# Side-chain variants of a nanobody designed against levodione reductase

The target was levodione reductase from *Streptomyces*.

Target sequence: MVDAVVAAAVDAFGGIDVLVNNAGVMDSMSAPLDVTDAEWERVLRINLTAPFLLTRAVLPHLFAAGGGAVVNTASEAALRGSAAGTAYTVSKHGVLGLTRSLSVMYRDQGVRANAIVPGGTITGISTGLEIDREAHGPAVVGRYMVNMGRVSEAEEQAAVIVFLASDAASSINGVVLPVDNGWSAV

Starting nanobody, numbered sequentially along the chain: QLQLVESGGGLVQPGGSLRLSCEASGFIFILYAMYWYRQAPGKQRELVAFILIKGKTGYADSVKGRFTISRDNAKNTVYLQMNSLRPEDTAIYYCVTSEIRDLELLEYWGKGTPVTVSS

A model of the two together, with the target as the first chain:
Amino acid sequence: MVDAVVAAAVDAFGGIDVLVNNAGVMDSMSAPLDVTDAEWERVLRINLTAPFLLTRAVLPHLFAAGGGAVVNTASEAALRGSAAGTAYTVSKHGVLGLTRSLSVMYRDQGVRANAIVPGGTITGISTGLEIDREAHGPAVVGRYMVNMGRVSEAEEQAAVIVFLASDAASSINGVVLPVDNGWSAV
Amino acid sequence: QLQLVESGGGLVQPGGSLRLSCEASGFIFILYAMYWYRQAPGKQRELVAFILIKGKTGYADSVKGRFTISRDNAKNTVYLQMNSLRPEDTAIYYCVTSEIRDLELLEYWGKGTPVTVSS
């Protein structure tokens, strides 16, 4: 159970004052008719349900610490329909909902919750996913990729995450912050 | 690939000092809390010190006042300054970090660096 995993981590490692929800999986870029039940369930579970469950388990420990910060990694797909497949897009829109709810529900308990919206980003994560570029979803999304612009390094995203978690961001709560080199401005 | 590489261990006389280093790679170092553990021969691993993302530190009672953990985020390195060493500090010292992935606690351990305190 997630609560036991979090309690074990707190016992072993001395407490929690920042939660960064940065895990996620890409989808196959599928349009709605091509999204399998398995892909839908997996993508939502990993990208949305798991961050929620982890956040819920961590909240009591943030309260015990006198507050803390939650930083959620969303995606350009949280703002646009043209940036990813359907399951991924829905999951990342959901992450914004989670972020805003947290920021309102627990600001009086000293919790700040914010989201970054990365654009194209170079990461060290192996995807292993094969995209059928002839399929409808990838073909449609591909036409809008010209708007993405420069691809960021993972460290550029991490720098913003650390800022939002820090005391320098003490009045920043509930923000949805594009870190996408202007992609969402076009 | 996440890697943690410890160095700085060795043989030292009681009352002496050592500074352990741990170089991290393959992950975004500034987003992780870092830990030092040790394991003496025939004993279980024990937490020695930790440093959280925002810089809060903590220590085992047996080392408080003698050991100091610090981190250099520009060098992706965590340090353990060990002063006033005692024979009971003899152990293999491990650099450790962790994350929760797919709701499972994952721990990442270095290979360890041996420290021997004897006359």

All structures and effects described here were predicted by computation at the binding interface, and none was measured.

## 1. Tyr35Trp + Asp102Trp

With Tyr35Trp + Asp102Trp, the binder's predicted affinity fell. In the starting design, Tyr35 in CDR1 lay against target Phe13, while Asp102 in CDR3 grazed target Arg45 and Ile46. The variant could not be placed reliably on the target, so crowding by the larger rings was only a possible explanation. The starting design remained the template, the best design so far and the basis for the next variant.

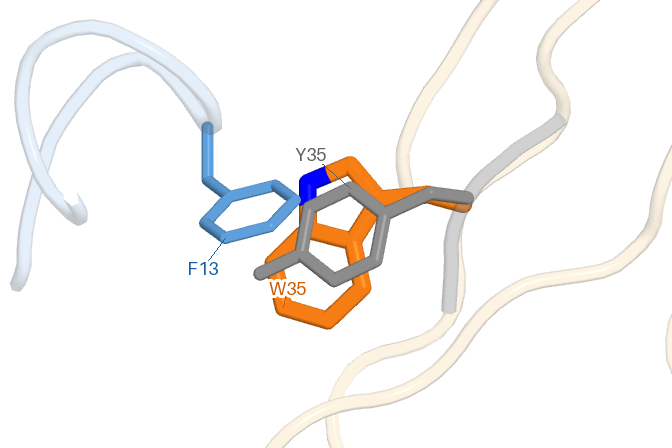
Tyr35Trp beside target Phe13, with the old side chain in gray, the new one in orange and the target in blue. These views use one predicted model apiece and draw its polar contacts as dashes; the text goes by what most predictions agree on, which may be fewer bonds.

## 2. Ile28Val + Tyr35Leu + Leu52Met

The Ile28Val + Tyr35Leu + Leu52Met variant was expected to bind more strongly than the template. In CDR2, Met52 packed against target Phe13, which Leu52 had only brushed, and binder Lys54 gained a salt bridge to target Asp17. In CDR1, Val28 made lighter contact with target Ala154 than Ile28 had. Leu35 still met target Phe13, although framework Tyr37 no longer did. The CDR2 gains may have outweighed the losses, but no single mutation could be credited. This variant became the template.

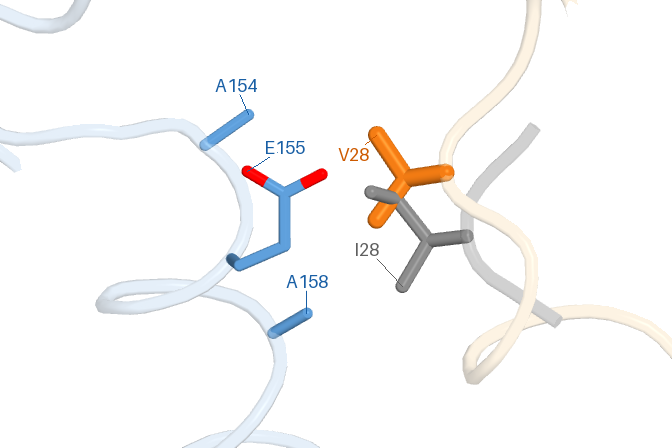
Ile28Val beside target Ala154, Glu155 and Ala158.

## 3. Lys54Asn + Leu105Met

Lys54Asn + Leu105Met was predicted to be affinity-reducing. Binder Lys54 had formed salt bridges with target Asp17 and Asp167 and rested against Val18 and Ser166. Asn54 kept the Val18 contact and hydrogen-bonded to Asp17, while binder Ile53 also reached Val18. In CDR3, Met105 met target Val5 as leucine had. Losing the salt bridges was a plausible cost, though the mutations were not tested separately. Neither was kept.

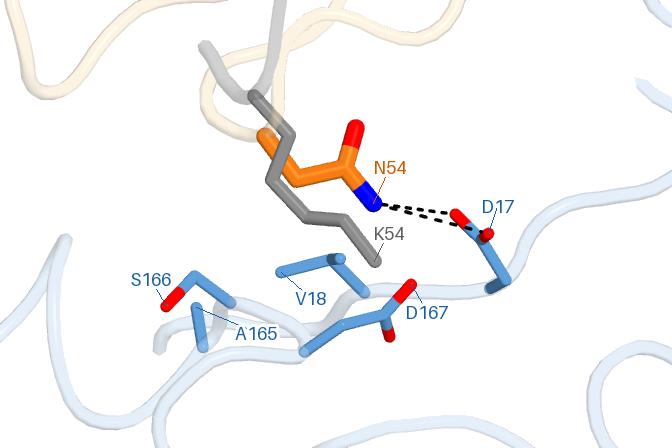
Lys54Asn among target Asp17, Val18, Ser166 and Asp167.

## 4. Met52Phe + Glu104Tyr

The prediction classed Met52Phe + Glu104Tyr as strongly affinity-reducing. Met52 had rested on target Phe13, whereas Glu104 in CDR3 had no consistent partner. A rigid ring may have fitted poorly where flexible methionine had sat, but the variant's binding geometry was too uncertain to show a cause. The template was unchanged.

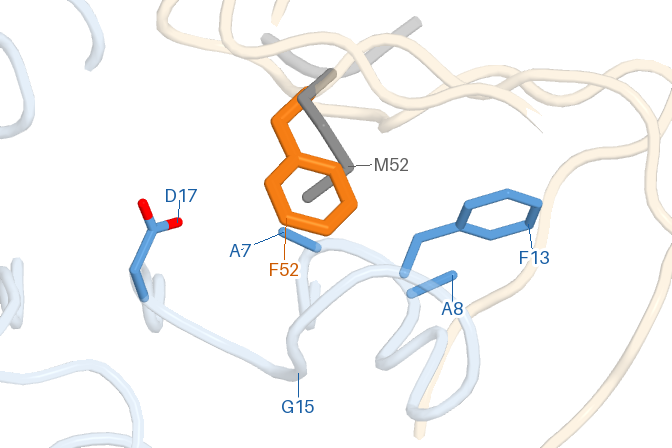
Met52Phe near target Phe13, Gly15 and Asp17.

## 5. Lys54Leu

For this binder, Lys54Leu greatly helped predicted binding. The mutation removed the salt bridges to target Asp17 and Asp167, and the new leucine settled against target Ala165 and Ser166, where a helix gave way to a loop. Elsewhere, binder Leu103 lost contact with target Val2.

Exposed salt bridges often contribute little, because both charges must shed water to pair. Burying a branched, nonpolar side chain was apparently worth more at this spot. The variant became the template.

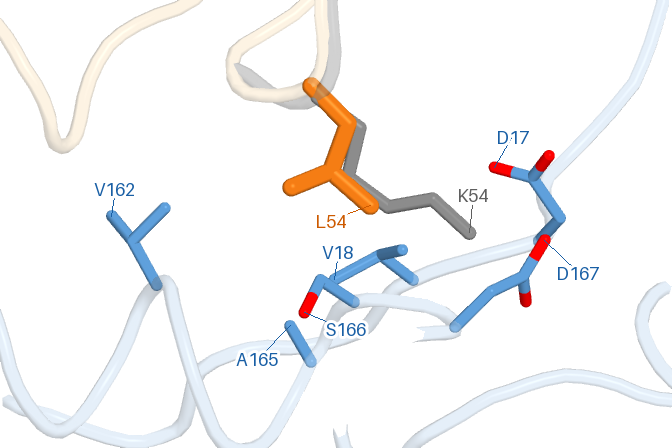
Lys54Leu among target Asp17, Val18, Ala165, Ser166 and Asp167.

## 6. Val28Trp

Once given Val28Trp, the binder was predicted to bind far less strongly. Val28 had skimmed target Ala154, Glu155 and Ala158, while tryptophan pressed against Ala154, Gln157 and Ala158. The added contact did not explain the loss, although so large a ring may have been hard to accommodate against this helix. Valine was retained.

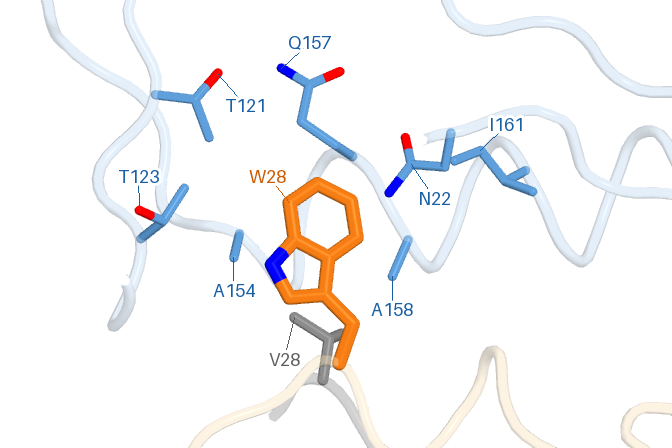
Val28Trp beside target Ala154, Gln157 and Ala158.

## 7. Leu35Tyr + Met52Asn

With Leu35Tyr + Met52Asn, computed affinity rose. Both positions gave up their packing against target Phe13, as did binder Ala33, and the restored Tyr35 only grazed target Ala9. In exchange, Asn52 hydrogen-bonded to target Asp17, binder Lys56 formed a salt bridge with the same loop residue, and binder Leu54 reached target Val18.

An amide can donate a hydrogen bond to a carboxylate, and this pairing may have helped seat CDR2, but the gain belonged to the two mutations together. Both entered the template.

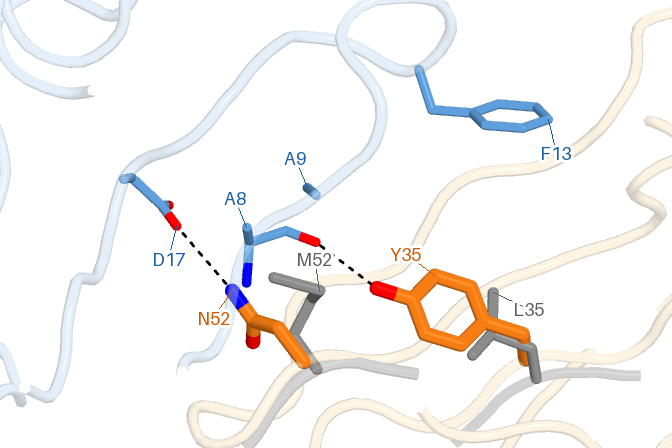
Leu35Tyr + Met52Asn near target Ala9, Phe13 and Asp17.

## 8. Ile100Pro + Arg101His

For the Ile100Pro + Arg101His variant, expected binding was far weaker than the template's. Ile100 in CDR3 had packed against the target's Leu54, but proline made only glancing contact with target Val20. His101 reached target Ala23, whereas arginine had lacked a steady partner. The binder shifted, and its Leu103 left target Ala50. Proline restricts the backbone and may have distorted the loop as well as removing a hydrophobic contact. The pair was discarded.

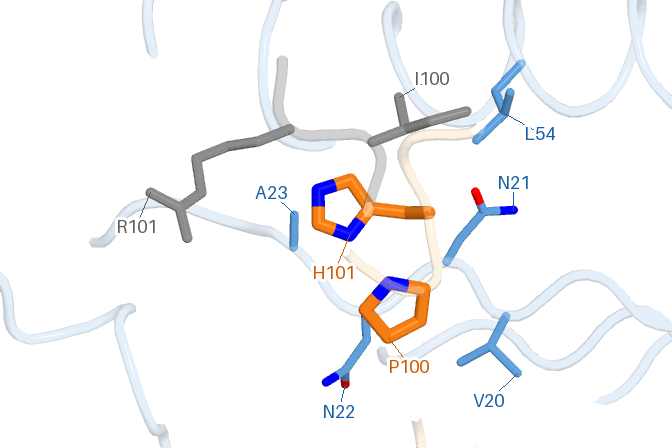
Ile100Pro + Arg101His near target Val20, Ala23 and Leu54, with the old binder superimposed on the new pose.

## 9. Ile30Leu

Ile30Leu was predicted to be roughly affinity-neutral. Ile30 in CDR1 had spanned target Ala158 and Val162, one helical turn apart, while leucine kept only Ala158. The similar size and hydrophobicity of the two isomers probably made the exchange tolerable. The template kept isoleucine.

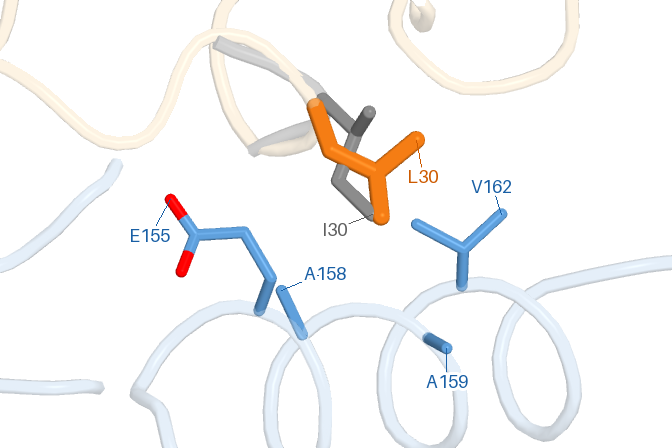
Ile30Leu beside target Ala158 and Val162.

## 10. Leu54Gly

The computation classed Leu54Gly as strongly affinity-reducing. Binder Leu54 had nestled among target Val18, Ala165 and Ser166. Glycine, lacking a side chain, made no lasting contact, and the binder moved on the target. Together with Lys54Leu, this suggested that the site rewarded nonpolar bulk and that merely removing the lysine was not enough. Leucine stayed.

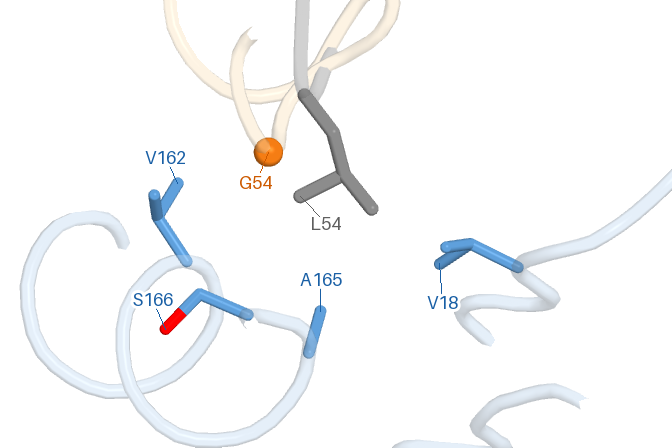
Leu54Gly among target Val18, Ala165 and Ser166.

## 11. Asp102Glu

For this binder, Asp102Glu made little difference to modelled binding. Asp102 had formed a salt bridge with target Arg45, whereas the longer glutamate only brushed Arg45 and Ile46. The bridge therefore seemed to contribute little, at least while a negative charge remained nearby. The mutation was not carried forward.

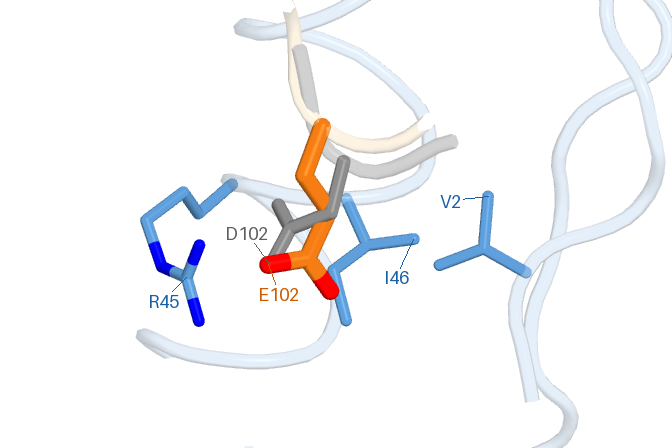
Asp102Glu near target Val2, Arg45 and Ile46.

## 12. Leu31Met + Phe50Ala + Gly58Ile

Carrying Leu31Met + Phe50Ala + Gly58Ile, the binder was expected to bind less strongly. Met31 in CDR1 preserved leucine's contacts with target Ala158 and Ile161 and added Val20. In CDR2, Ala50 still met target Phe13 but lost the contact that Phe50 had made with Ala9. The binder shifted, with its Ile58 and Asn52 now also packing against Phe13. These additions may not have compensated for the missing aromatic ring, though the three effects could not be separated. The template stood.

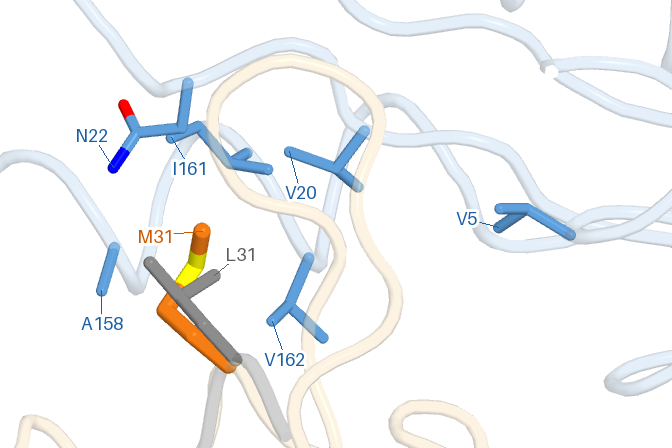
Leu31Met among target Val20, Ala158 and Ile161.

## 13. Val28Ile + Asn52Gly + Glu99Ser

With Val28Ile + Asn52Gly + Glu99Ser, predicted affinity dropped. Ile28 regained firmer contact with target Ala154, while Ser99 in CDR3 lost glutamate's faint contact with target Ala4. Gly52 lacked the hydrogen bond to target Asp17, and the salt bridge from binder Lys56 disappeared too. Leaving Asp17 without these partners was a likely cause, although it was not isolated. None of the mutations was kept.

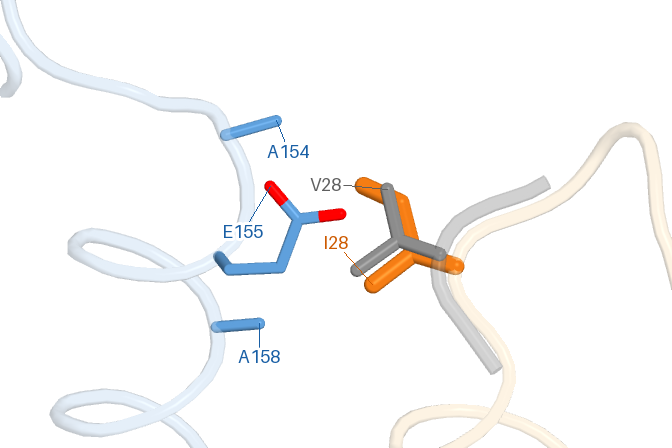
Val28Ile beside target Ala154, Glu155 and Ala158.

## 14. Ile30Met + Arg101Ile

The Ile30Met + Arg101Ile variant was expected to bind about as well as the template. Met30 stayed on target Ala158 and exchanged Val162 for Ala159. Neither arginine nor isoleucine at binder position 101 engaged the target consistently. As with Ile30Leu, position 30 appeared to accept another nonpolar side chain of similar size. The template did not change.

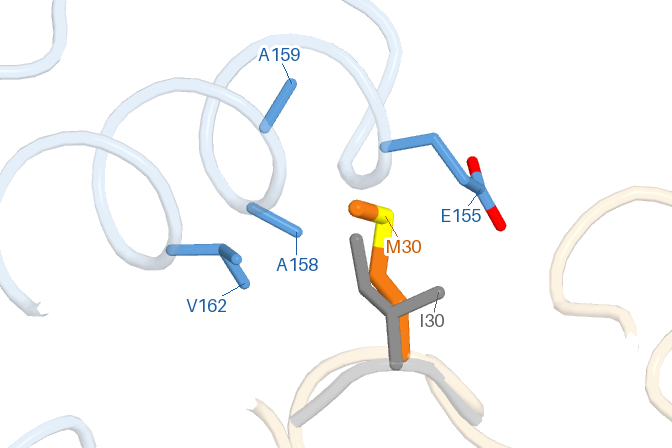
Ile30Met beside target Ala158, Ala159 and Val162.

## 15. Leu31Lys + Tyr32Phe

Leu31Lys + Tyr32Phe was predicted to be sharply affinity-reducing. Lys31 retained contact with target Ala158 but lost Ile161, and the binder changed position. Its residue 32 had no steady partner before or after. The cost of bringing a charge onto a hydrophobic helix face offered a reasonable explanation, although an indirect effect of Tyr32Phe could not be excluded. Both mutations were dropped.

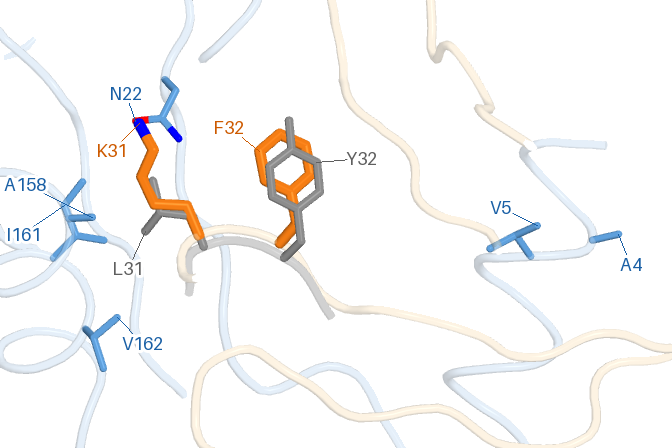
Leu31Lys + Tyr32Phe near target Val5, Ala158 and Ile161.

## 16. Leu31Phe + Leu54Ser

The prediction classed Leu31Phe + Leu54Ser as strongly affinity-reducing. In the template, Leu31 had contacted target Ala158 and Ile161, and binder Leu54 had contacted target Val18, Ala165 and Ser166. No dependable arrangement of the new complex emerged. Serine may have left a gap much as glycine had, and phenylalanine may have crowded the helix, but both ideas remained conjecture. The leucines were retained.

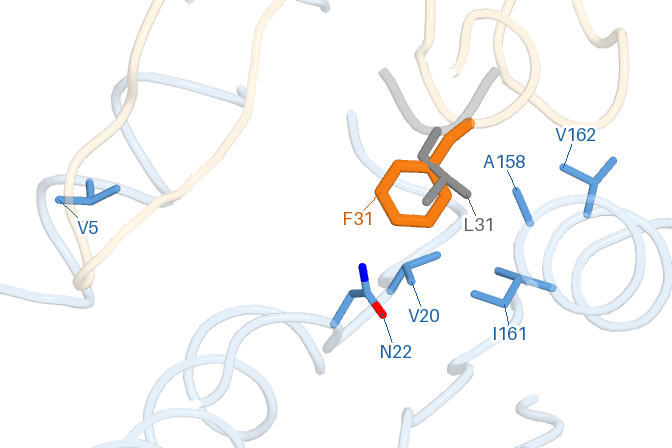
Leu31Phe near target Val20, Ala158 and Ile161.

## 17. Leu31Val

For this binder, Leu31Val hindered predicted binding. Valine met the same target residues as leucine, Ala158 and Ile161, so the contacts alone did not explain the decline. Being shorter and branched nearer the backbone, it may have filled the space less snugly. The template kept Leu31.

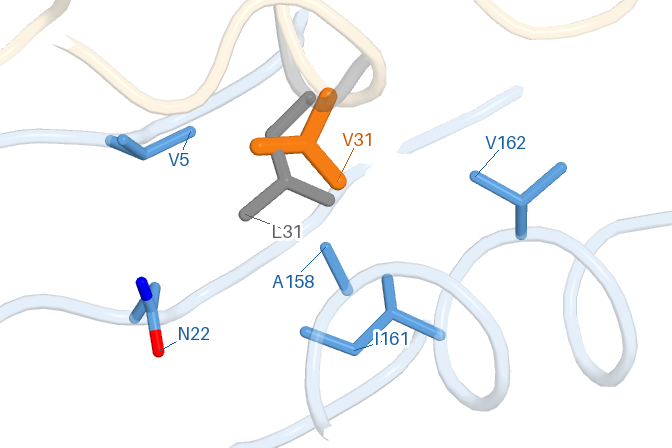
Leu31Val beside target Ala158, Ile161 and Val162.

## The best design and what the target favored

Variant 7 ranked highest and was predicted to bind far more strongly than the starting design, with a confidently modelled interface. Its net differences from the start were Ile28Val + Leu52Asn + Lys54Leu.

Final sequence: QLQLVESGGGLVQPGGSLRLSCEASGFVFILYAMYWYRQAPGKQRELVAFINILGKTGYADSVKGRFTISRDNAKNTVYLQMNSLRPEDTAIYYCVTSEIRDLELLEYWGKGTPVTVSS

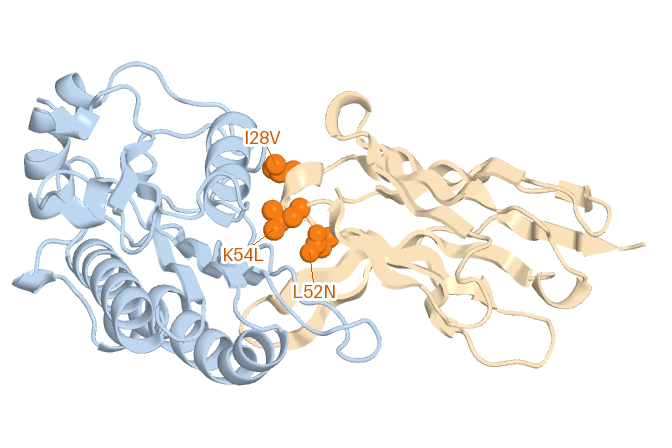
The final complex, with the target in pale blue, the binder in pale orange and the side chains that differ from the start as orange spheres.

The predictions favored a largely hydrophobic interface with polar partners for target Asp17. The clearest preference was for leucine at binder position 54, against target Val18, Ala165 and Ser166, where it far outperformed both lysine and glycine. Nearby, binder Ile53 also met Val18, while Phe50 and framework Leu47 covered target Phe13. Binder Asn52 and Lys56 supplied Asp17 with a hydrogen-bond donor and a positive charge, although support for this arrangement, and for the ring at position 50, came only from combined mutations.

In CDR1, the predictions favored medium-sized nonpolar side chains along the target helix bearing Ala158, Ile161 and Val162. Binder position 31 did best with leucine, whereas position 30 accepted isoleucine, leucine or methionine. In CDR3, Ile100 and Leu103 provided aliphatic packing against the helical patch of target Ala50, Leu53 and Leu54, and either acidic residue served at position 102.

The predictions disfavored tryptophan at binder position 28 and shortening of the leucines at 31 and 54. With less certainty, because other mutations accompanied them, they also argued against a charge at 31, proline at 100, glycine or phenylalanine at 52, and tryptophan at 35 or 102. Side chains that fitted the target's nonpolar patches generally appeared to matter more than added bulk or any one salt bridge.